# Supplementary Note: Sequence changes at an antibody Fv interface with a rubrerythrin diiron-binding domain-containing protein from Chloroflexota

Target, numbered sequentially: MDWLSFLKIMAMEEHAARAKYQLAMDLAEDQELKAFFERLRDEEAFHAQFLEGEYEKLEKKLAAQG

Starting antibody Fv, with each chain numbered sequentially and prefixed H: or L: VH: QVQLVQSGAELKKPGSSVKVSCKASGYTFTDSFMNWVKQAPGQGLEWIGRIDPETGATHYNQDFKDKATLTVDKSTNTAYMELSSLRSEDTAVYYCARETRGSLKDWGQGTLVTVSS VL: DIQMTQSPSTLSASVGDRVTITCKASENITFILSWYQQKPGKAPKLLIYGTDFLQTGVPSRFSGSGSGTDFTLTISSLQPDDFATYYCGQSPDLSLTFGQGTKVEVK

Structure prediction before any mutation:
């Protein structure tokens, strides 16, 4: 199993989800619904950032082993 | 096999409008954003905008916000781009492209729109 | 919007050369960068996504590297089929932006 590839793909999926919620947020007219999508967008952005950080940690660990 | 088939070349006069179609097959149409890209003669690639076919929601490059309108018809798996108030600088090849994980994985063959008097 | 700057704008090379094209982002985009190949009269073709993932059917002589703001496309041994224009594109910003392109032409 290539864990570096897995983490990178997952981060890319989180960015795609972020984009989907941004579009939903922009489309929605109800302010409470917009706030809901804004929150979901921000959670996906945080998930992407977290995955990217874990990718970098793992990459450094594997490089130190070689 | 994913295919994006675009409508044919258009010759238009300044001030008119044009609607380019992009018929998708080989995947679930509502699962991927559809993007539109402009390439003026001898120039690079310029992103126009994207549409989520599931909801109809759009996001435009600010340079195209007052020029392009993106729509979809889910019943025919077809995306559309309409360009309004055509001018000579709108002469270009226009591509539709399917977005997967933020990359433009599948591209239409392009539609040449020529604007001349 | 994040600007993408490619260098060089034009590159003259011979079959068998190692070719390196760079792309710089105006802001950190981590690793969410793609490379596209375009030949005259044809649509662009995705070569690499996520900085270094080879798209299915792309020859292994193509590779990508980099992170953050500095990215590289490498062709390890240029083939006749590789004379084309190459574009980088980024997507972590919600607006897609492309580099201005690098034309690889016969020396």
């Amino acid at each position: 199993m290539d864990w570096l590839s897995f983490l990178k793909i997952m981060a890319m999926e989180e960015h795609a989800a972020r984009a989907k919620y941004q579009l939903a947020m922009d489309l929605a007219e109800d302010q409470e619904l917009k706030a809901f999508f804004e929150r979901l967008r921000d959670e996906e952005a945080f998930h992407a950032q977290f995955l990217e950080g874990e990718y970098e940690k793992l990459e450094k660990k594997l490089a130190a082993q070689g | 096999q994913v295919q994006l088939v675009q409508s044919g070349a258009e010759l238009k006069k300044p001030g008119s409008s044009v609607k380019v179609s992009c018929k998708a097959s080989g995947y679930t149409f509502t699962d991927s954003f559809m993007n539109w890209v402009k390439q003026a003669p001898g120039q690079g690639l310029e992103w126009i905008g994207r549409i989520d076919p599931e909801t109809g929601a759009t996001h435009y490059n600010q340079d195209f916000k007052d020029k392009a309108t993106l729509t979809v018809d889910k019943s025919t798996n077809t995306a559309y781009m309409e360009l309004s108030s055509l001018r000579s600088e709108d002469t270009a090849v226009y591509y539709c492209a399917r977005e997967t994980r933020g990359s433009l994985k599948d591209w239409g063959q392009g539609t040449l729109v020529t604007v001349s008097s | 919007d994040i600007q993408m700057t490619q260098s060089p704008s034009t590159l003259s090379a011979s079959v068998g050369d190692r070719v390196t094209i760079t792309c710089k982002a105006s802001e950190n985009i981590t690793f969410i960068l793609s490379w596209y190949q375009q030949k005259p009269g044809k649509a662009p073709k995705l070569l690499i996504y996520g900085t270094d993932f080879l798209q299915t059917g792309v020859p292994s002589r193509f590779s990508g590297s980099g992170s953050g703001t500095d990215f590289t496309l490498t062709i390890s041994s240029l083939q006749p089929d590789d004379f084309a224009t190459y574009y980088c594109g980024q997507s972590p910003d919600l607006s897609l932006t492309f580099g201005q392109g690098t034309k690889v032409e016969v020396k």

All structures and binding outcomes described here are computed estimates, and experiments would be needed to confirm them.

## CDR-L1 and its partners across the interface

The first mutant combined H:R50L with L:F31Q. In the starting design, H:R50 in CDR-H2 packed on target L23, while L:F31 in CDR-L1 lay against target K8, A11, E52 and Y55. The double mutant was far inferior by the score, and the starting design remained the running best. The model gave no trustworthy placement of the mutant, so no new contacts can be described. Replacing an aromatic ring with a polar amide probably cost apolar contact, but the two mutations were not separated.

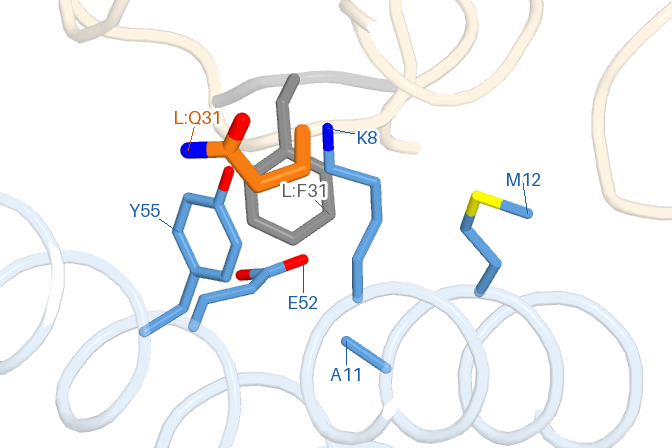
Close-up of L:F31Q, with the old side chain in gray, the new one in orange and target residues K8, A11, M12, E52 and Y55 in blue. Only one of the repeated predictions is pictured each time, with dashes for its possible hydrogen bonds; only those that persist from model to model count as bonds in the text.

The next mutant carried L:F31A and L:I32V, neighbouring mutations in CDR-L1. L:F31 had the contacts just described, and L:I32 packed on target M12 and H15. By the score this pair was far inferior, so neither mutation was kept. Its binding pose was again too uncertain to read. Both mutations removed side-chain bulk, which may have left the loop underpacked, though the share owed to each is unknown.

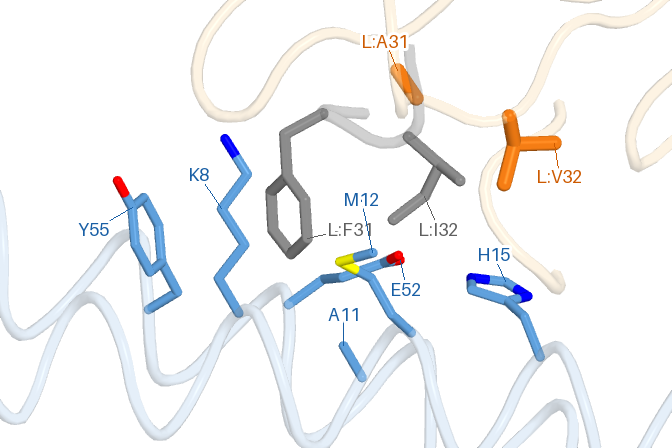
Close-up of L:F31A and L:I32V with target residues K8, A11, M12, H15, E52 and Y55.

The following mutant paired L:T30H in CDR-L1 with L:L94I in CDR-L3. L:T30 hydrogen-bonded to target E52 and packed on it; L:L94 packed on target A19 and Q22. The score rated the mutant superior, and it became the running best. L:H30 kept the E52 contacts and added a hydrogen bond to target E56, whereas L:I94 retained only Q22. H:R101 in CDR-H3 also lost its packing on target M12. The extra polar contact may have helped, but the contacts do not show which mutation was responsible.

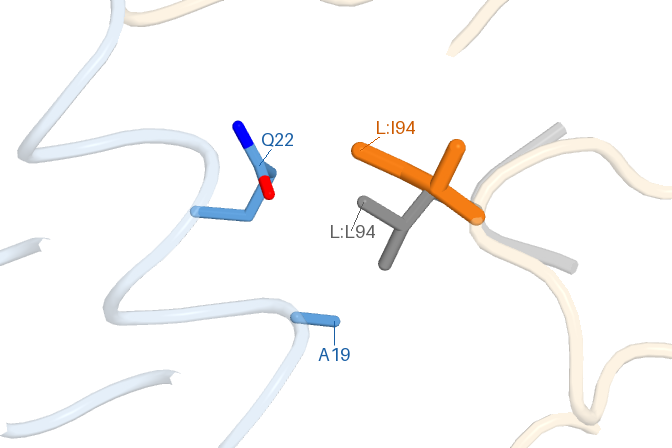
Close-up of L:L94I with target residues A19 and Q22.

## Around target K8 and E52

L:F31D and L:F53W were then introduced together. L:F31 still packed on target K8, A11, E52 and Y55, and L:F53 in CDR-L2 sat among target S5, K8, I9 and M12. The outcome was far inferior by the score, leaving the running best unchanged. No dependable interface was predicted. An acid at position 31 would face the like charge of target E52, a plausible penalty, but L:F53W could also have contributed.

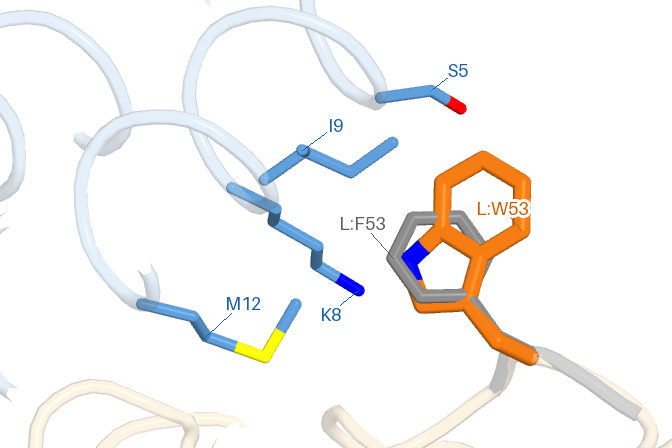
Close-up of L:F53W, with the variant laid onto the earlier design's pose, and target residues S5, K8, I9 and M12.

The next mutant joined L:H30N to L:D52N. L:H30 packed on target E52 and hydrogen-bonded to both E52 and E56, while L:D52 in CDR-L2 formed a salt bridge with target K8. Far inferior by the score, the pair was discarded. The predicted placement was not reliable enough to assign replacement contacts. Asparagine is neutral, so L:D52N removed the charge that had paired with the target lysine; this is a likely contributor, not an isolated cause.

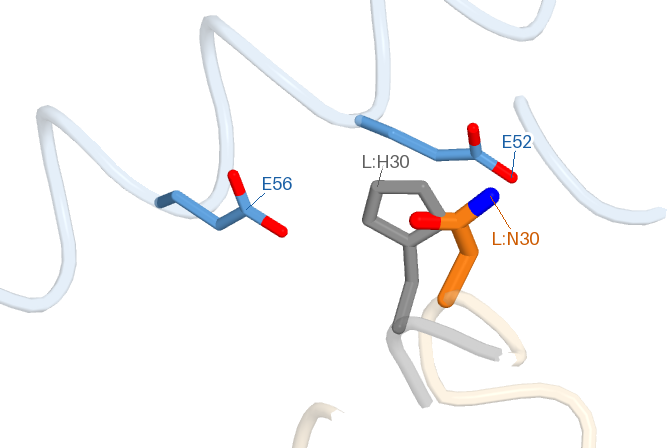
Close-up of L:H30N, with the variant laid onto the earlier design's pose, and target residues E52 and E56.

Another mutant brought together L:F31L and L:D52W. The phenylalanine covered target K8, A11, E52 and Y55; the aspartate held its salt bridge with target K8. This combination, too, was far inferior by the score, and the running best stood. The model could not place it with confidence. Leucine kept position 31 apolar but not aromatic, and tryptophan removed the acid at position 52. Either change could have mattered.

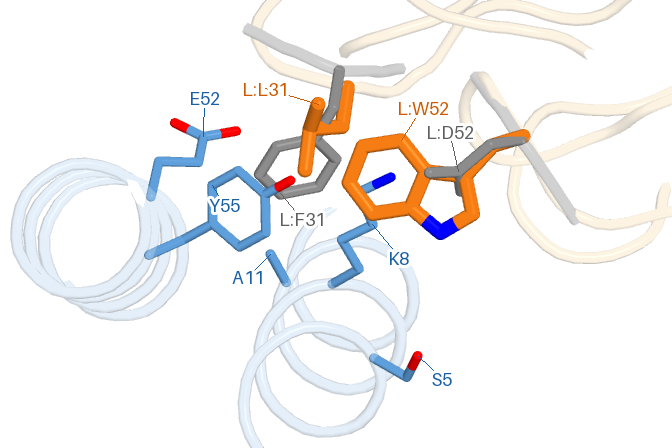
Close-up of L:F31L and L:D52W, with the variant laid onto the earlier design's pose, and target residues S5, K8, A11, E52 and Y55.

L:D52W was next tested alongside L:H30Y. Before mutation, L:H30 made its hydrogen bonds to target E52 and E56 and packed on E52, and L:D52 paired with target K8. The score placed the mutant far below the running best, as a far inferior design. Its interface could not be resolved confidently. Loss of the acid opposite target K8 is again a reasonable inference, although the bulkier residue at position 30 might also have been unfavourable.

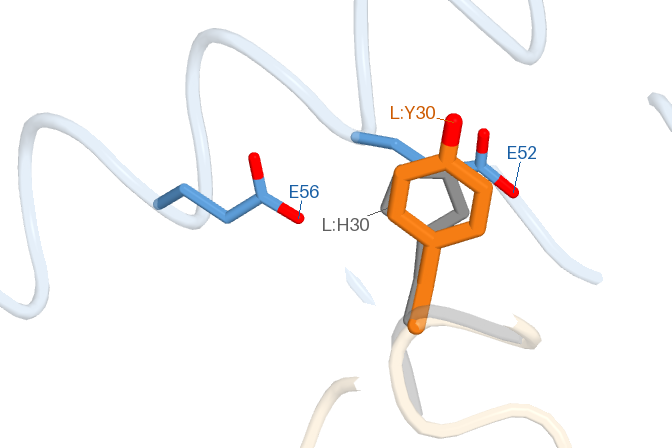
Close-up of L:H30Y, with the variant laid onto the earlier design's pose, and target residues E52 and E56.

The subsequent mutant changed an aspartate in each chain: H:D52A in CDR-H2 and L:D52Y in CDR-L2. H:D52 packed on target K20 and formed a salt bridge with it, while L:D52 did the same charge pairing with target K8. The double mutation proved far inferior by the score and was not carried forward. With no credible pose, its contacts remained undefined. Both replacements lacked a negative charge, so weaker pairing with the two target lysines is the simplest explanation, without dividing the loss between them.

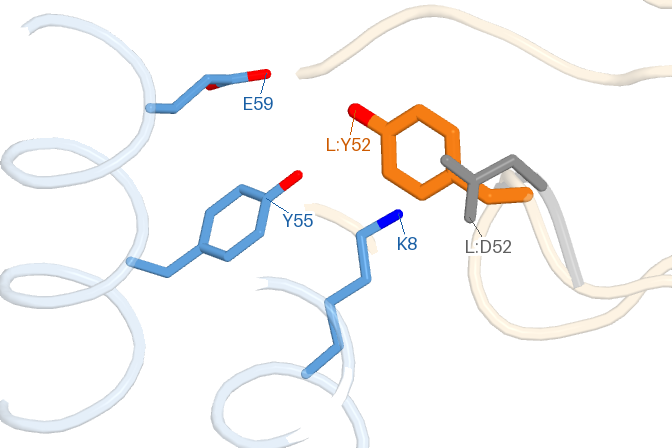
Close-up of L:D52Y, with the variant laid onto the earlier design's pose, and target residues K8, Y55 and E59.

## The light-chain framework and CDR-L1

L:N28R in CDR-L1 was combined with L:Y49L in the framework. L:N28 had no steady contact with the target, and L:Y49 packed on target M12. The mutant was inferior by the score, so the running best was retained. L:R28 gained a salt bridge with target E56 and L:L49 still packed on M12, but H:R101 lost its packing on target E13. The new charge pair therefore did not ensure a gain; these contacts do not identify the source of the loss.

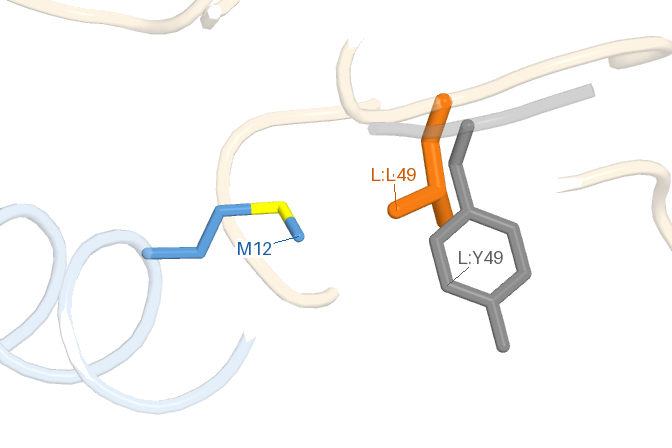
Close-up of L:Y49L with target residue M12.

The next pair was H:R50D and L:F31L. H:R50 packed on target L23, and L:F31 occupied its place against target K8, A11, E52 and Y55. Once more the result was far inferior by the score, and both original residues were kept. The model offered no secure position for the mutant. At position 50, a shorter, acidic side chain may have suited apolar L23 poorly, but the accompanying loss of the aromatic ring prevents a clear assignment.

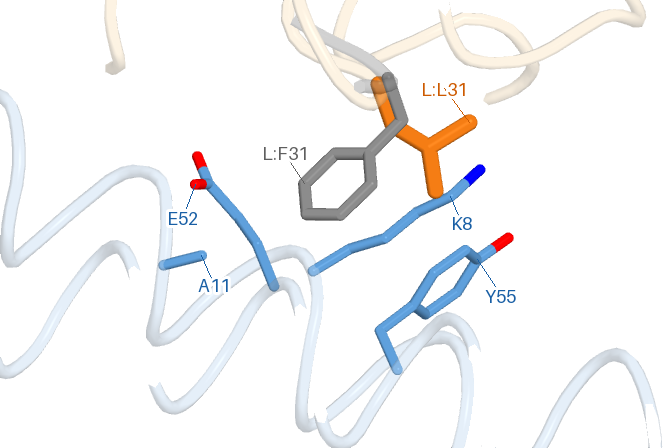
Close-up of L:F31L, with the variant laid onto the earlier design's pose, and target residues K8, A11, E52 and Y55.

## CDR-H2, CDR-L3 and the target's apolar surface

H:T55I and L:P92L were introduced into CDR-H2 and CDR-L3. H:T55 made only marginal contact with target L27, while the backbone of L:P92 hydrogen-bonded to target R18. The score found this mutant superior, and both mutations entered the running best. H:I55 packed on target A24 and L27; L:L92 packed on target H15 and kept its backbone bond to R18. Added apolar contact probably favoured the pair, although the two contributions were not isolated.

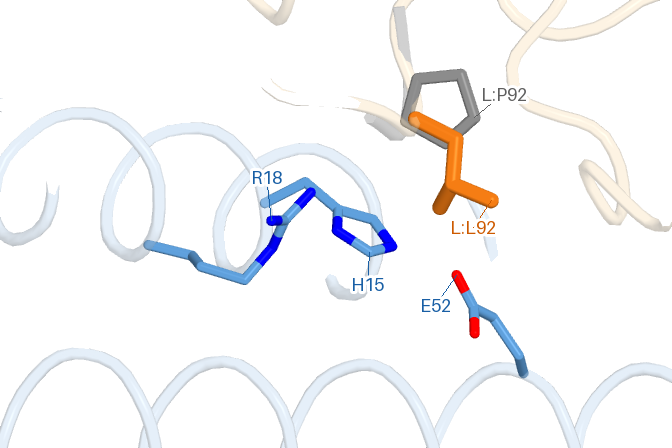
Close-up of L:P92L with target residues H15, R18 and E52.

Attention then returned to CDR-L1 with L:H30T and L:I32L. In the updated running best, L:H30 packed on and hydrogen-bonded to target E52, and L:I32 packed on target H15. The new mutant was superior by the score and replaced the running best. L:T30 preserved both kinds of contact with E52, while L:L32 reached target M12 as well as H15. L:L92 lost its packing on H15. The broader apolar contact of L:L32 may explain the gain, but the mutations were not tested separately.

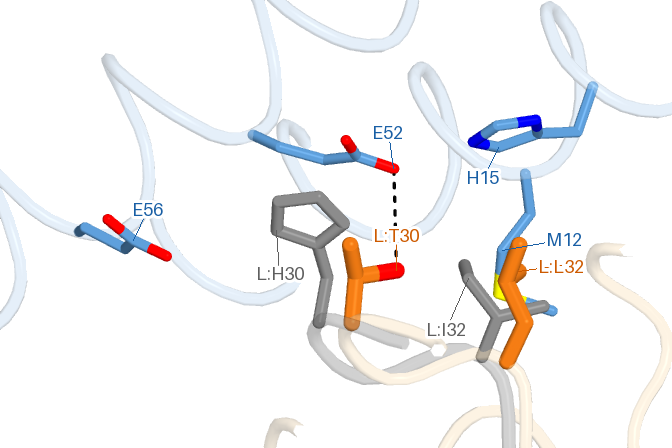
Close-up of L:I32L and L:H30T with target residues M12, H15, E52 and E56.

The following mutant contained H:E54Y and L:L32N. H:E54 in CDR-H2 formed a salt bridge with target K20, and L:L32 packed on target M12 and H15. It was inferior by the score, so neither mutation was adopted. H:Y54 made no lasting contact with the target. L:N32 instead hydrogen-bonded to target E52, and L:L92 regained packing on H15. Losing an acid near K20 and an apolar side chain near M12 probably outweighed those gains.

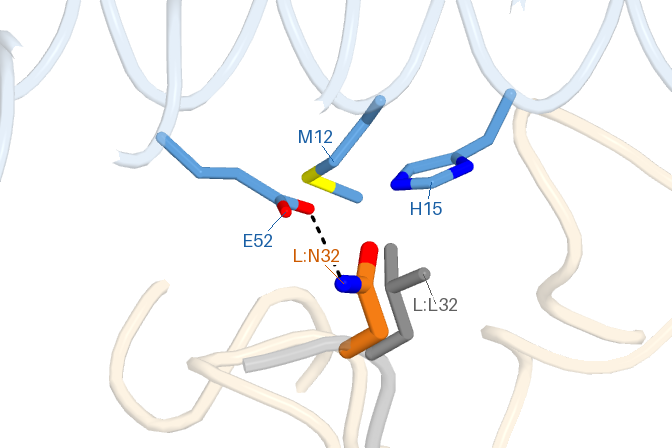
Close-up of L:L32N with target residues M12, H15 and E52.

H:I55M and L:F53Y came next. H:I55 packed on target A24 and L27, while L:F53 packed on target S5, K8, I9 and M12. The pair was far inferior by the score, and the running best held. H:M55 contacted target K20, L23 and A24, and L:Y53 gained a hydrogen bond to S5 but lost M12. H:R50, H:H59 and L:I94 all lost packing on L23. This wider loss of apolar contact may account for the result, whichever mutation prompted it.

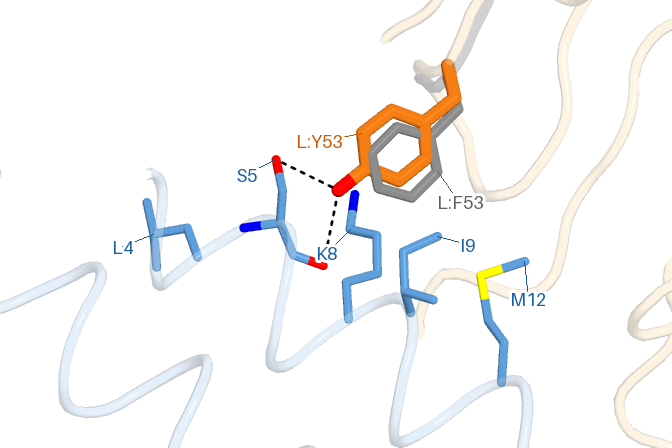
Close-up of L:F53Y with target residues L4, S5, K8, I9 and M12.

H:D52Q and H:T58I were both placed in CDR-H2. H:D52 had a salt bridge with target K20, and H:T58 made slight contact with target L23. By the score the mutant was inferior and was left behind. H:Q52 touched K20 only lightly, H:I58 gained no firmer contact with L23, and H:E54 lost its own salt bridge with K20. Because glutamine is uncharged, weakened pairing with the lysine is the likeliest reason.

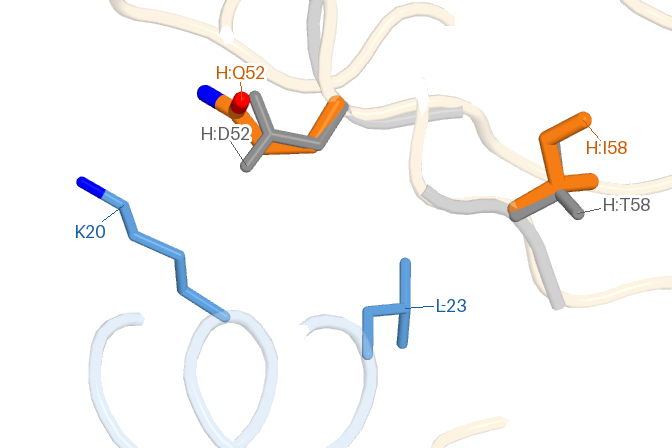
Close-up of H:D52Q and H:T58I with target residues K20 and L23.

A further mutant joined H:I55S to L:I94M. H:I55 packed on target A24 and L27, and L:I94 on target A19, Q22 and L23. The outcome was far inferior by the score; the running best was unchanged. H:S55 had only a faint contact with L27, while L:M94 exchanged L23 for R18. H:R50 and H:H59 also lost L23, and H:R101 lost M12. Small, polar serine probably weakened the apolar contact, but L:I94M may have contributed.

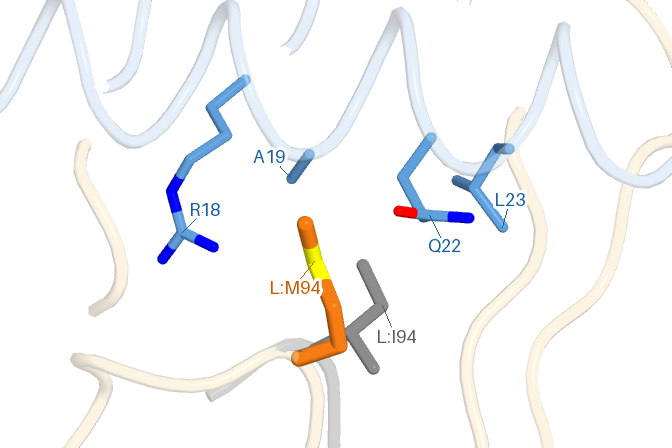
Close-up of L:I94M with target residues R18, A19, Q22 and L23.

## The completed interface

The overall best was the design carrying H:T55I, L:I32L, L:P92L and L:L94I, with L:T30 restored. It was far superior by the score to the starting design, and its predicted interface was confident.

Final antibody Fv: VH: QVQLVQSGAELKKPGSSVKVSCKASGYTFTDSFMNWVKQAPGQGLEWIGRIDPEIGATHYNQDFKDKATLTVDKSTNTAYMELSSLRSEDTAVYYCARETRGSLKDWGQGTLVTVSS VL: DIQMTQSPSTLSASVGDRVTITCKASENITFLLSWYQQKPGKAPKLLIYGTDFLQTGVPSRFSGSGSGTDFTLTISSLQPDDFATYYCGQSLDISLTFGQGTKVEVK

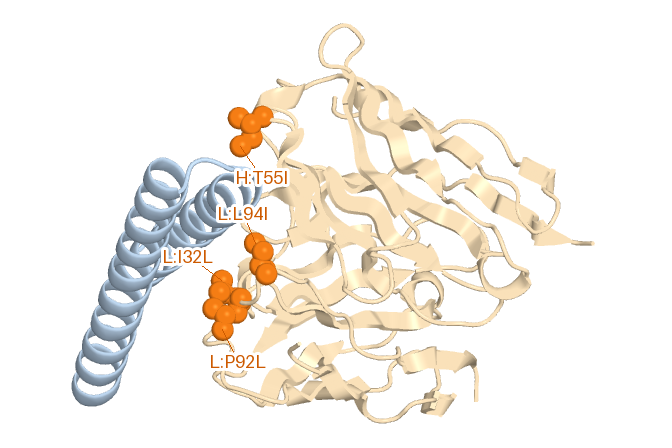
The whole final complex, with the target in pale blue, the binder in pale orange and the side chains that differ from the start as orange spheres.

## What this target wants from a binder

The predictions favored acids opposite the target's lysines: L:D52 near K8, and H:D52 and H:E54 near K20. Every tested replacement at these positions lacked a negative charge and fell in an inferior mutant, though usually alongside another mutation.

They also favored phenylalanine at L:31 and L:53. No substitute at either position was retained, including leucine at 31 and tyrosine or tryptophan at 53, but none was tested alone. At L:32, leucine was favored over the polar asparagine, while H:I55 and L:I94 suited the apolar patch around A24, L27 and L23. Methionine appeared only in far inferior pairs at those last two positions. H:R50 was best left in place, with the same caution about paired mutations.

At L:30, threonine sufficed to hold E52; histidine was acceptable in one superior mutant but was not needed in the final design. L:L92 was compatible with the backbone bond to R18. Overall, the predictions advised against giving up acids near K8 and K20, or apolar bulk along the M12 and L23 surfaces, in exchange for a single new polar contact.